Designing a nanobody against a killifish protein

An arginine stood out on the helical surface of this target, Chromosome 19 open reading frame 60 from the killifish family Nothobranchiidae. In the starting model, a nanobody gathered its first binding loop, CDR1, around that long, positively charged side chain. All structures and outcomes here came from computation, and none from experiment.

Target sequence: MVPSELKTVIQRFYHLQSERLETYRLFEEGHEAYLRTAPHYDFEHYKQLVHEITQAFSGISKEVLEIKERLHQDFDRPDLSEHIEKLQSKEKQKLELTARLQLAKQQAQDHPEDEDCRDKIHEIKHHIIKNNEALSEIMQDFKYDSEECD

Starting nanobody: QVQLQESGGGLVQAGGSLRLSCAASERDFQIYAMGWFRQGPGKEREFAAAINWDSSSTYYADSVKGRFTISRDNDKNTVYLQMNSLKPDDTAVYYCAARLLAAMGGDVRPEDFHYWGQGTQVTVSS

Predicted starting complex, target first:
């Protein structure tokens, strides 16, 4: 029988992952809007977007790490805790790739004749796709293990 | 992976000045907020100064405000810490650190930073 408190913690984890996805959508939408302000980029508005997005990701990550520790220490579920550890590594990589993609997109917009700028975008997008596949696999493993009866 | 290397530490008399440098290996240096942290003898590592990725926002611990100035040169992939009016209490190993995107406001914590240098010793004599 899975404890009611363990179920609550797992449901909070899923909610945090949903908030992370929404945060990425907002980040992308805001950056696209910023790019449309060329050639007189509204950099002040973009700086505020980056600040808010960073705060949101930091808050989500802090709570996810707290859940990771509770799953190990309070619920004796090191298997679930390990899945979250792997997840956090890939989420860090995803944010890094996302930031590089945004920089590369502006560089390509500012230098449309430069083929290297466009090639860089395609390379980064490929790495994001691979990273997302790894994230999906980790989430599937977590879901499978969390739905086991003890 | 970002590799960070500090330099410019040393021995200085109280009231003196030092300028620390931190060189980064990453070509996309401008996506990182940069920070300086320090660890004194028998103390925990503590925040000293940070600068946002866009160079427009800087943050300082209360203990160093008005004496330390952080700056960055994205063309050289380098962040600097100008330390003036040094006190014996400033004696510490100073670490350069990096995190993605904007630094937080006044509560800048070591656990928020992803990449760290090996540190440089600053010793302030009486």
């Amino acid at each position: 029988m899975v404890p009611s408190e363990l179920k609550t913690v797992i449901q909070r984890f899923y909610h945090l992952q949903s908030e992370r996805l929404e945060t990425y959508r907002l980040f992308e939408e805001g950056h696209e809007a910023y790019l449309r302000t060329a050639p007189h980029y509204d950099f002040e508005h973009y700086k505020q977007l980056v600040h808010e997005i960073t705060q949101a990701f930091s808050g989500i990550s802090k709570e996810v790490l707290e859940i990771k520790e509770r799953l190990h220490q309070d619920f004796d579920r090191p298997d679930l805790s390990e899945h979250i550890e792997k997840l956090q590594s890939k989420e860090k990589q995803k944010l890094e790739l996302t930031a590089r993609l945004q920089l590369a997109k502006q560089q390509a917009q500012d230098h449309p004749e430069d083929e290297d700028c466009r090639d860089k975008i395609h390379e980064i997008k490929h790495h994001i796709i691979k990273n997302n596949e790894a994230l999906s696999e980790i989430m599937q493993d977590f879901k499978y293990d969390s739905e086991e009866c003890d | 992976q970002v590799q960070l290397q500090e330099s410019g530490g040393g021995l200085v008399q109280a009231g003196g000045s030092l300028r620390l440098s931190c060189a980064a290996s990453e070509r996309d240096f401008q996506i990182y907020a940069m920070g300086w942290f320090r660890q004194g003898p028998g103390k925990e590592r503590e925040f000293a100064a940070a600068i946002n990725w866009d160079s427009s926002s800087t943050y300082y611990a209360d203990s160093v405000k008005g004496r330390f100035t952080i700056s960055r040169d994205n063309d050289k992939n380098t962040v600097y810490l100008q330390m003036n009016s040094l006190k014996p209490d400033d004696t510490a190993v100073y670490y350069c650190a990096a995190r993605l995107l904007a630094a937080m406001g006044g509560d800048v914590r070591p656990e928020d930073f992803h990449y760290w240098g090996q540190g440089t010793q600053v010793t302030v004599s009486s």

Numbering ran sequentially along each chain, with no antibody scheme. The binder's Glu26 and Asp28 formed salt bridges with that arginine, Arg100. CDR2 met the target around Phe43 and Lys47, while CDR3 reached from Val50 across to Glu96. Each variant was built on the best design so far, the current lead.

The first variant changed binder Tyr32 to Arg in CDR1 and Ala102 to Leu in CDR3. The tyrosine had hydrogen-bonded to target Glu96 and Arg100, and the alanine had grazed Thr54. Judged against the start, the pair conferred greatly diminished predicted binding and was dropped. The binder could not be placed reliably, so repulsion from Arg100 and crowding by leucine remained guesses.

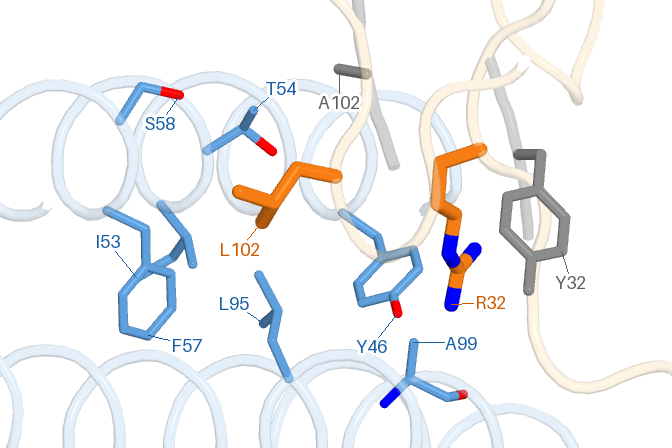
Tyr32 to Arg and Ala102 to Leu, overlaid on the earlier pose, with old side chains gray, new ones orange and target residues, including Thr54 and Leu95, blue. Throughout, dashed lines are the polar contacts of just the one model drawn; only those that persist from model to model count as bonds in the text.

Next came binder Met34 to Val, Ser55 to Gly, Arg99 to Glu and Ala103 to Asp, spanning all three loops. Arg99 had hydrogen-bonded to target Ser58 and Ala103 had brushed His51, while the others had no lasting contact. In this variant, the binder's modelled hold was stronger, and it became the current lead. Binder Leu101 gained contact with target Thr54, and binder Tyr115 with Lys92, though the contacts with target Ser58 and Tyr46 disappeared. Aspartate may have suited the polar histidine, but this comparison could not apportion credit.

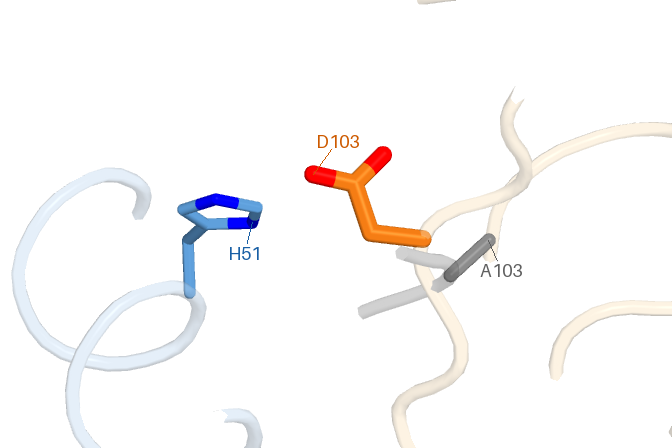
Ala103 to Asp beside target His51.

Changing binder Asp103 back to Ala removed the carboxylate lying lightly against target His51. A note on this reversal: predicted binding went down sharply, and no dependable pose emerged. Aspartate stayed. This single mutation showed that it mattered in this background, perhaps through a polar attraction that its faint contact understated.

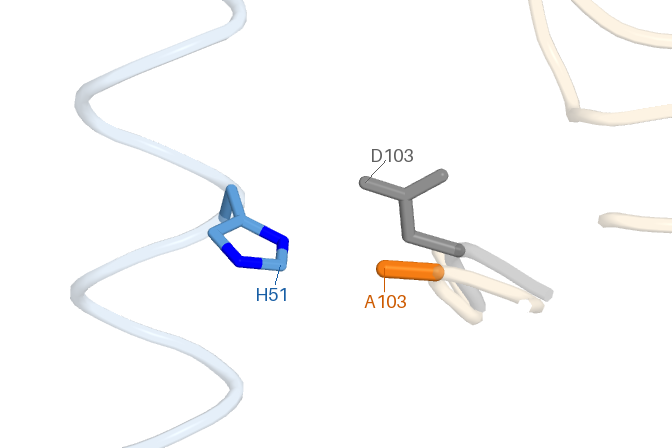
Asp103 to Ala, overlaid on the earlier pose near target His51.

Binder His114 to Asp altered a CDR3 residue resting against target Lys92. With this mutation, binding was expected to increase relative to the current lead, and it was carried forward. Asp114 formed a salt bridge with the lysine, which probably outweighed the contact that binder Tyr115 lost there.

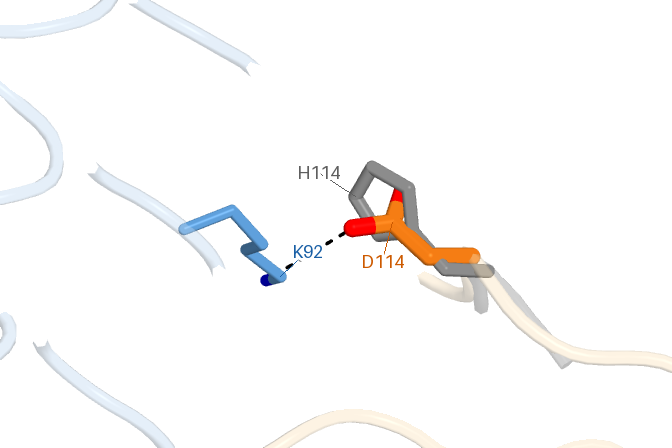
His114 to Asp beside target Lys92.

Binder Asn52 to Asp in CDR2 and Met104 to Phe in CDR3 replaced residues with no persistent target partner. The way I read the prediction, the pair was a gain for binding, and both joined the current lead. Neither new side chain settled against the target, so the contacts did not explain the improvement.

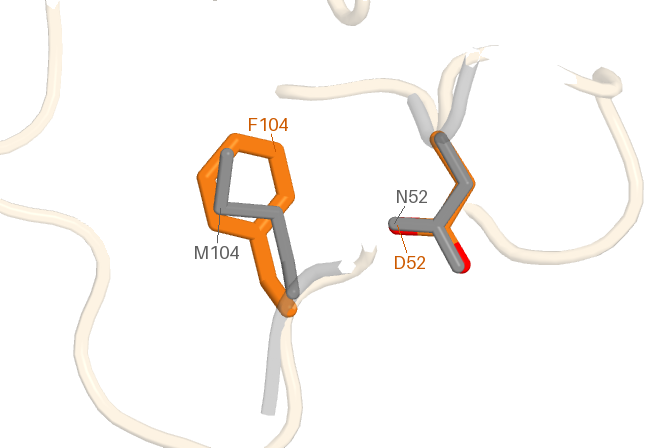
Asn52 to Asp and Met104 to Phe, with no target residue close enough to draw.

Binder Leu101 to Met changed a CDR3 side chain nestled among target Val50, Thr54 and Ala99. Compared with the current lead, it gave diminished computed binding, and leucine stayed. Methionine reached target Phe27 but left Thr54, suggesting that this patch needed a particular shape as well as a hydrophobic partner.

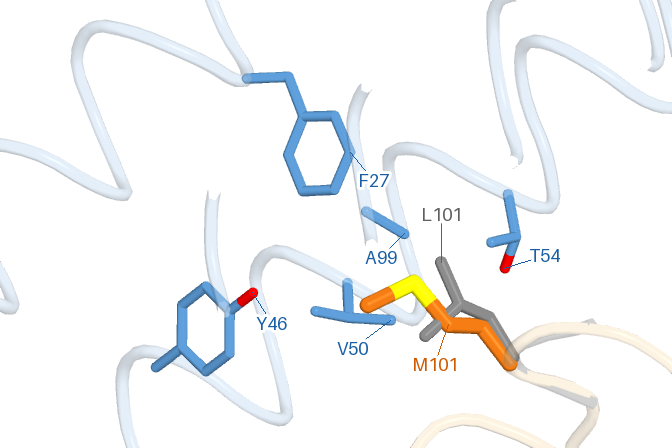
Leu101 to Met among target Phe27, Tyr46, Val50, Thr54 and Ala99.

Another variant combined binder Arg27 to Pro, Asp28 to Arg and Ile31 to Val in CDR1 with Leu100 to Asn in CDR3. Arg27 had sat near the like-charged target Lys120, while Asp28 bridged to both Arg100 and Lys120. Ile31 had touched target Ala99 and Arg100, and Leu100 had lain against Leu95 and Glu96. Here the binder's predicted hold was far weaker, and the variant was discarded. No trustworthy pose remained. Putting arginine beside positive target residues was a plausible cause, though no mutation was isolated.

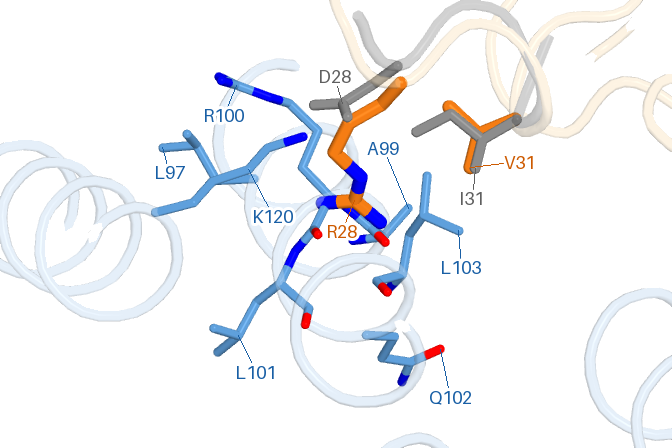
Asp28 to Arg and Ile31 to Val, overlaid on the earlier pose near target Ala99, Arg100, Leu103 and Lys120.

Binder Leu101 to Ile and Asp114 to Gln changed both the leucine by target Val50 and the salt bridge partner of Lys92. For this pair, computed binding went down steeply, and neither was kept. Isoleucine only skimmed target Thr54, and glutamine touched Lys92 without a charge to pair with it. Either loss could have contributed, and a new bridge from binder Glu99 to that lysine apparently fell short of compensating.

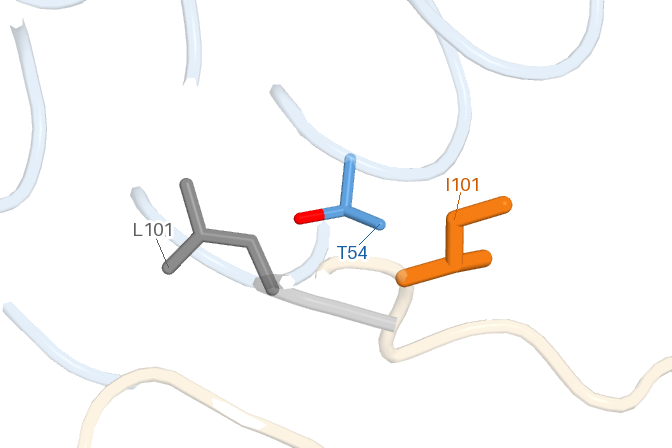
Leu101 to Ile near target Thr54, with the old binder overlaid on the new pose.

Binder Asp54 to Met in CDR2 and Asp114 to Tyr replaced the acids bridging to target Lys47 and Lys92, respectively. With both in place, binding was expected to stay about level, and the current lead stood. Methionine still touched target Phe43 and tyrosine touched Lys92. Binder Asp52 took over the bridge to Lys47 and binder Trp53 regained target Tyr46, which may have offset the lost charges.

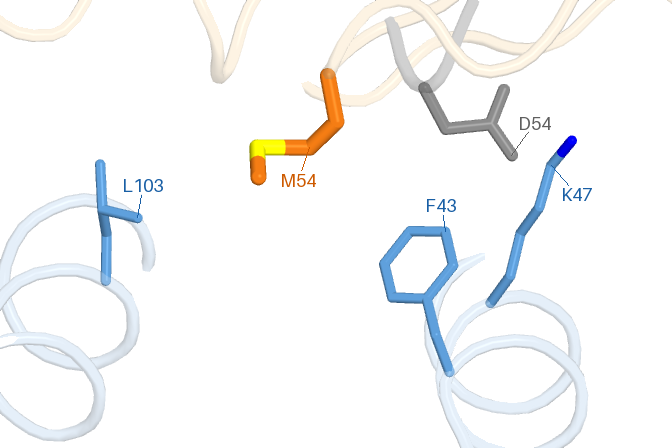
Asp54 to Met with target Phe43, Lys47 and Leu103.

Binder Arg27 to Gln, Asp28 to Gln and Gln30 to Trp then accompanied Asp114 to Tyr. The old CDR1 residues had faced target Arg100, Leu103 and Lys120, and Asp114 had paired with Lys92. As I saw it, this was a large predicted loss for binding, and the set was rejected. The binder's placement became uncertain. Since Tyr114 had been tolerated in other company, suspicion fell on CDR1, perhaps on the missing acid or the bulky tryptophan.

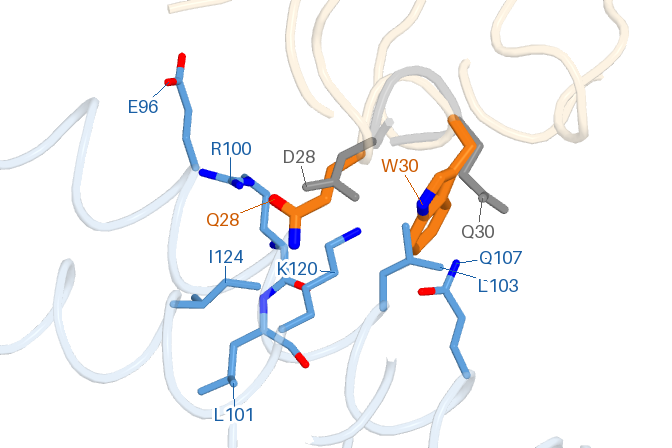
Asp28 to Gln and Gln30 to Trp, overlaid on the earlier pose near target Arg100, Leu103, Gln107 and Lys120.

The next variant carried binder Gln30 to Gly, Val34 to Ile, Ser56 to Gly and Glu99 to Gly. Gln30 had leaned on target Leu103 and Ser56 had hydrogen-bonded to Lys47, while the others lacked regular partners. Set against the current lead, it conferred diminished predicted binding and was left behind. Both contacts vanished, and the glycines may also have loosened the loops, making them costlier to order on binding.

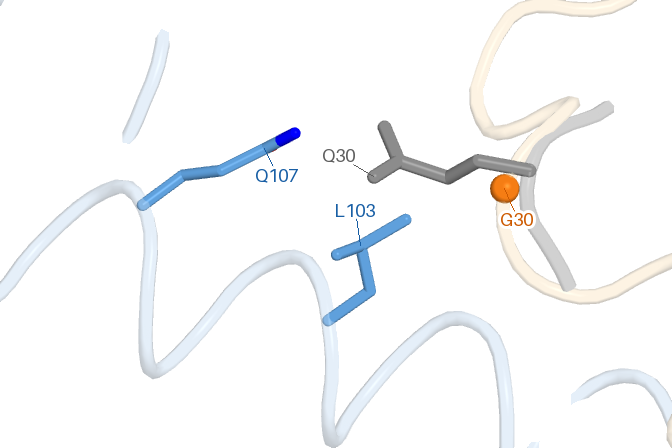
Gln30 to Gly near target Leu103 and Gln107.

Binder Leu101 to Pro returned to the patch of target Val50, Thr54 and Ala99. In this variant, the modelled hold was weaker, so leucine remained. Proline made only glancing contact with Thr54, and binder Asp103 lost the hydrogen bond it had by then formed with target His51. The short, rigid ring probably covered less of the patch and shifted the loop.

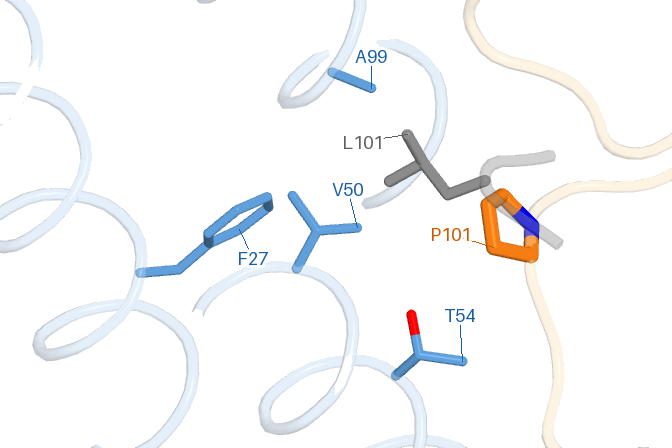
Leu101 to Pro among target Phe27, Val50, Thr54 and Ala99.

Binder Gln30 to Trp and Leu100 to Asn changed one residue lying on target Leu103 and another on Leu95 and Glu96. A note on this pairing: predicted binding went far down, with no credible pose, and neither was adopted. Polar asparagine may have been a poor partner for Leu95, but the tryptophan could equally have been responsible.

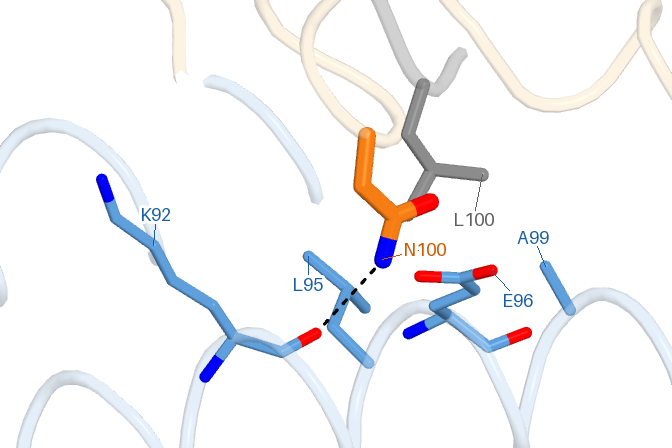
Leu100 to Asn with target Lys92, Leu95, Glu96 and Ala99.

Binder Leu100 to Met, on its own, offered target Leu95 and Glu96 a different hydrophobic neighbour. Once it was made, binding was expected to decrease relative to the current lead, which kept its leucine. Methionine touched the same residues, but binder Tyr115 lost its hydrogen bond to Glu96 as binder Tyr32 gained one, and binder Asp28 lay less snugly against target Arg100. The longer, unbranched chain may have altered how the binder sat.

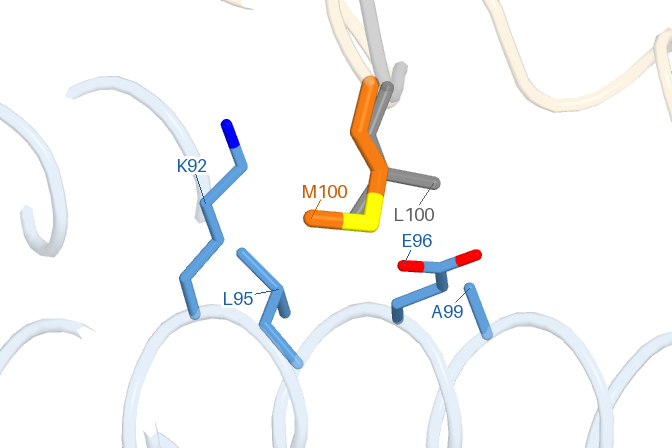
Leu100 to Met with target Lys92, Leu95, Glu96 and Ala99.

Binder Trp53 to Leu shrank the CDR2 side chain spanning target Phe43 and Val50. To my eye, the prediction was a loss for binding, and tryptophan was retained. Leucine found no stable contact, probably because it lacked the reach and broad, flat face of the aromatic ring.

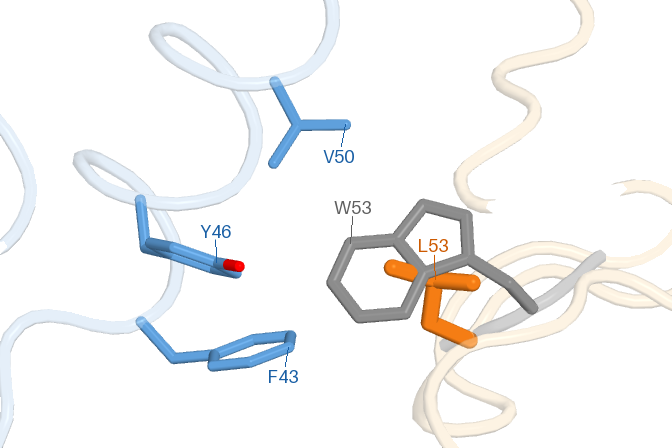
Trp53 to Leu near target Phe43, Tyr46 and Val50.

The best design overall was therefore the fifth variant, carrying Met34 to Val, Asn52 to Asp, Ser55 to Gly, Arg99 to Glu, Ala103 to Asp, Met104 to Phe and His114 to Asp. It was predicted to bind far better than the start, with a confidently modelled interface.

Final nanobody: QVQLQESGGGLVQAGGSLRLSCAASERDFQIYAVGWFRQGPGKEREFAAAIDWDGSSTYYADSVKGRFTISRDNDKNTVYLQMNSLKPDDTAVYYCAAELLADFGGDVRPEDFDYWGQGTQVTVSS

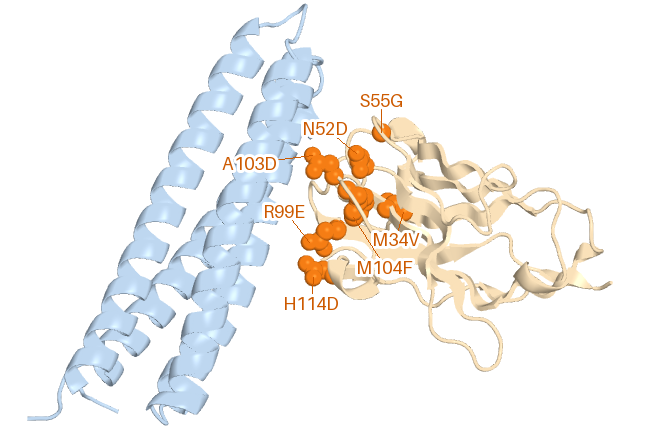
The final complex, with the target pale blue, the binder pale orange and side chains that differ from the start as orange spheres.

The predictions favored well-fitted hydrophobic side chains accompanied by acids. On the binder, that meant tryptophan at 53 for target Phe43 and Val50, leucine at 100 for Leu95 and Glu96, and leucine at 101 for Val50, Thr54 and Ala99. The best-supported acids were binder Asp103 facing target His51 and Asp114 facing Lys92, although Asp114 and Asp54 could be replaced together at little predicted cost. Binder Asp28, paired with target Arg100 and Lys120, and Gln30, against Leu103, also looked worth keeping, but were only changed in combinations. The predictions argued against shrinking Trp53, exchanging either leucine even for methionine and removing the acid at 103, and more tentatively against adding positive charge or bulk to CDR1 or trading contact residues for glycine.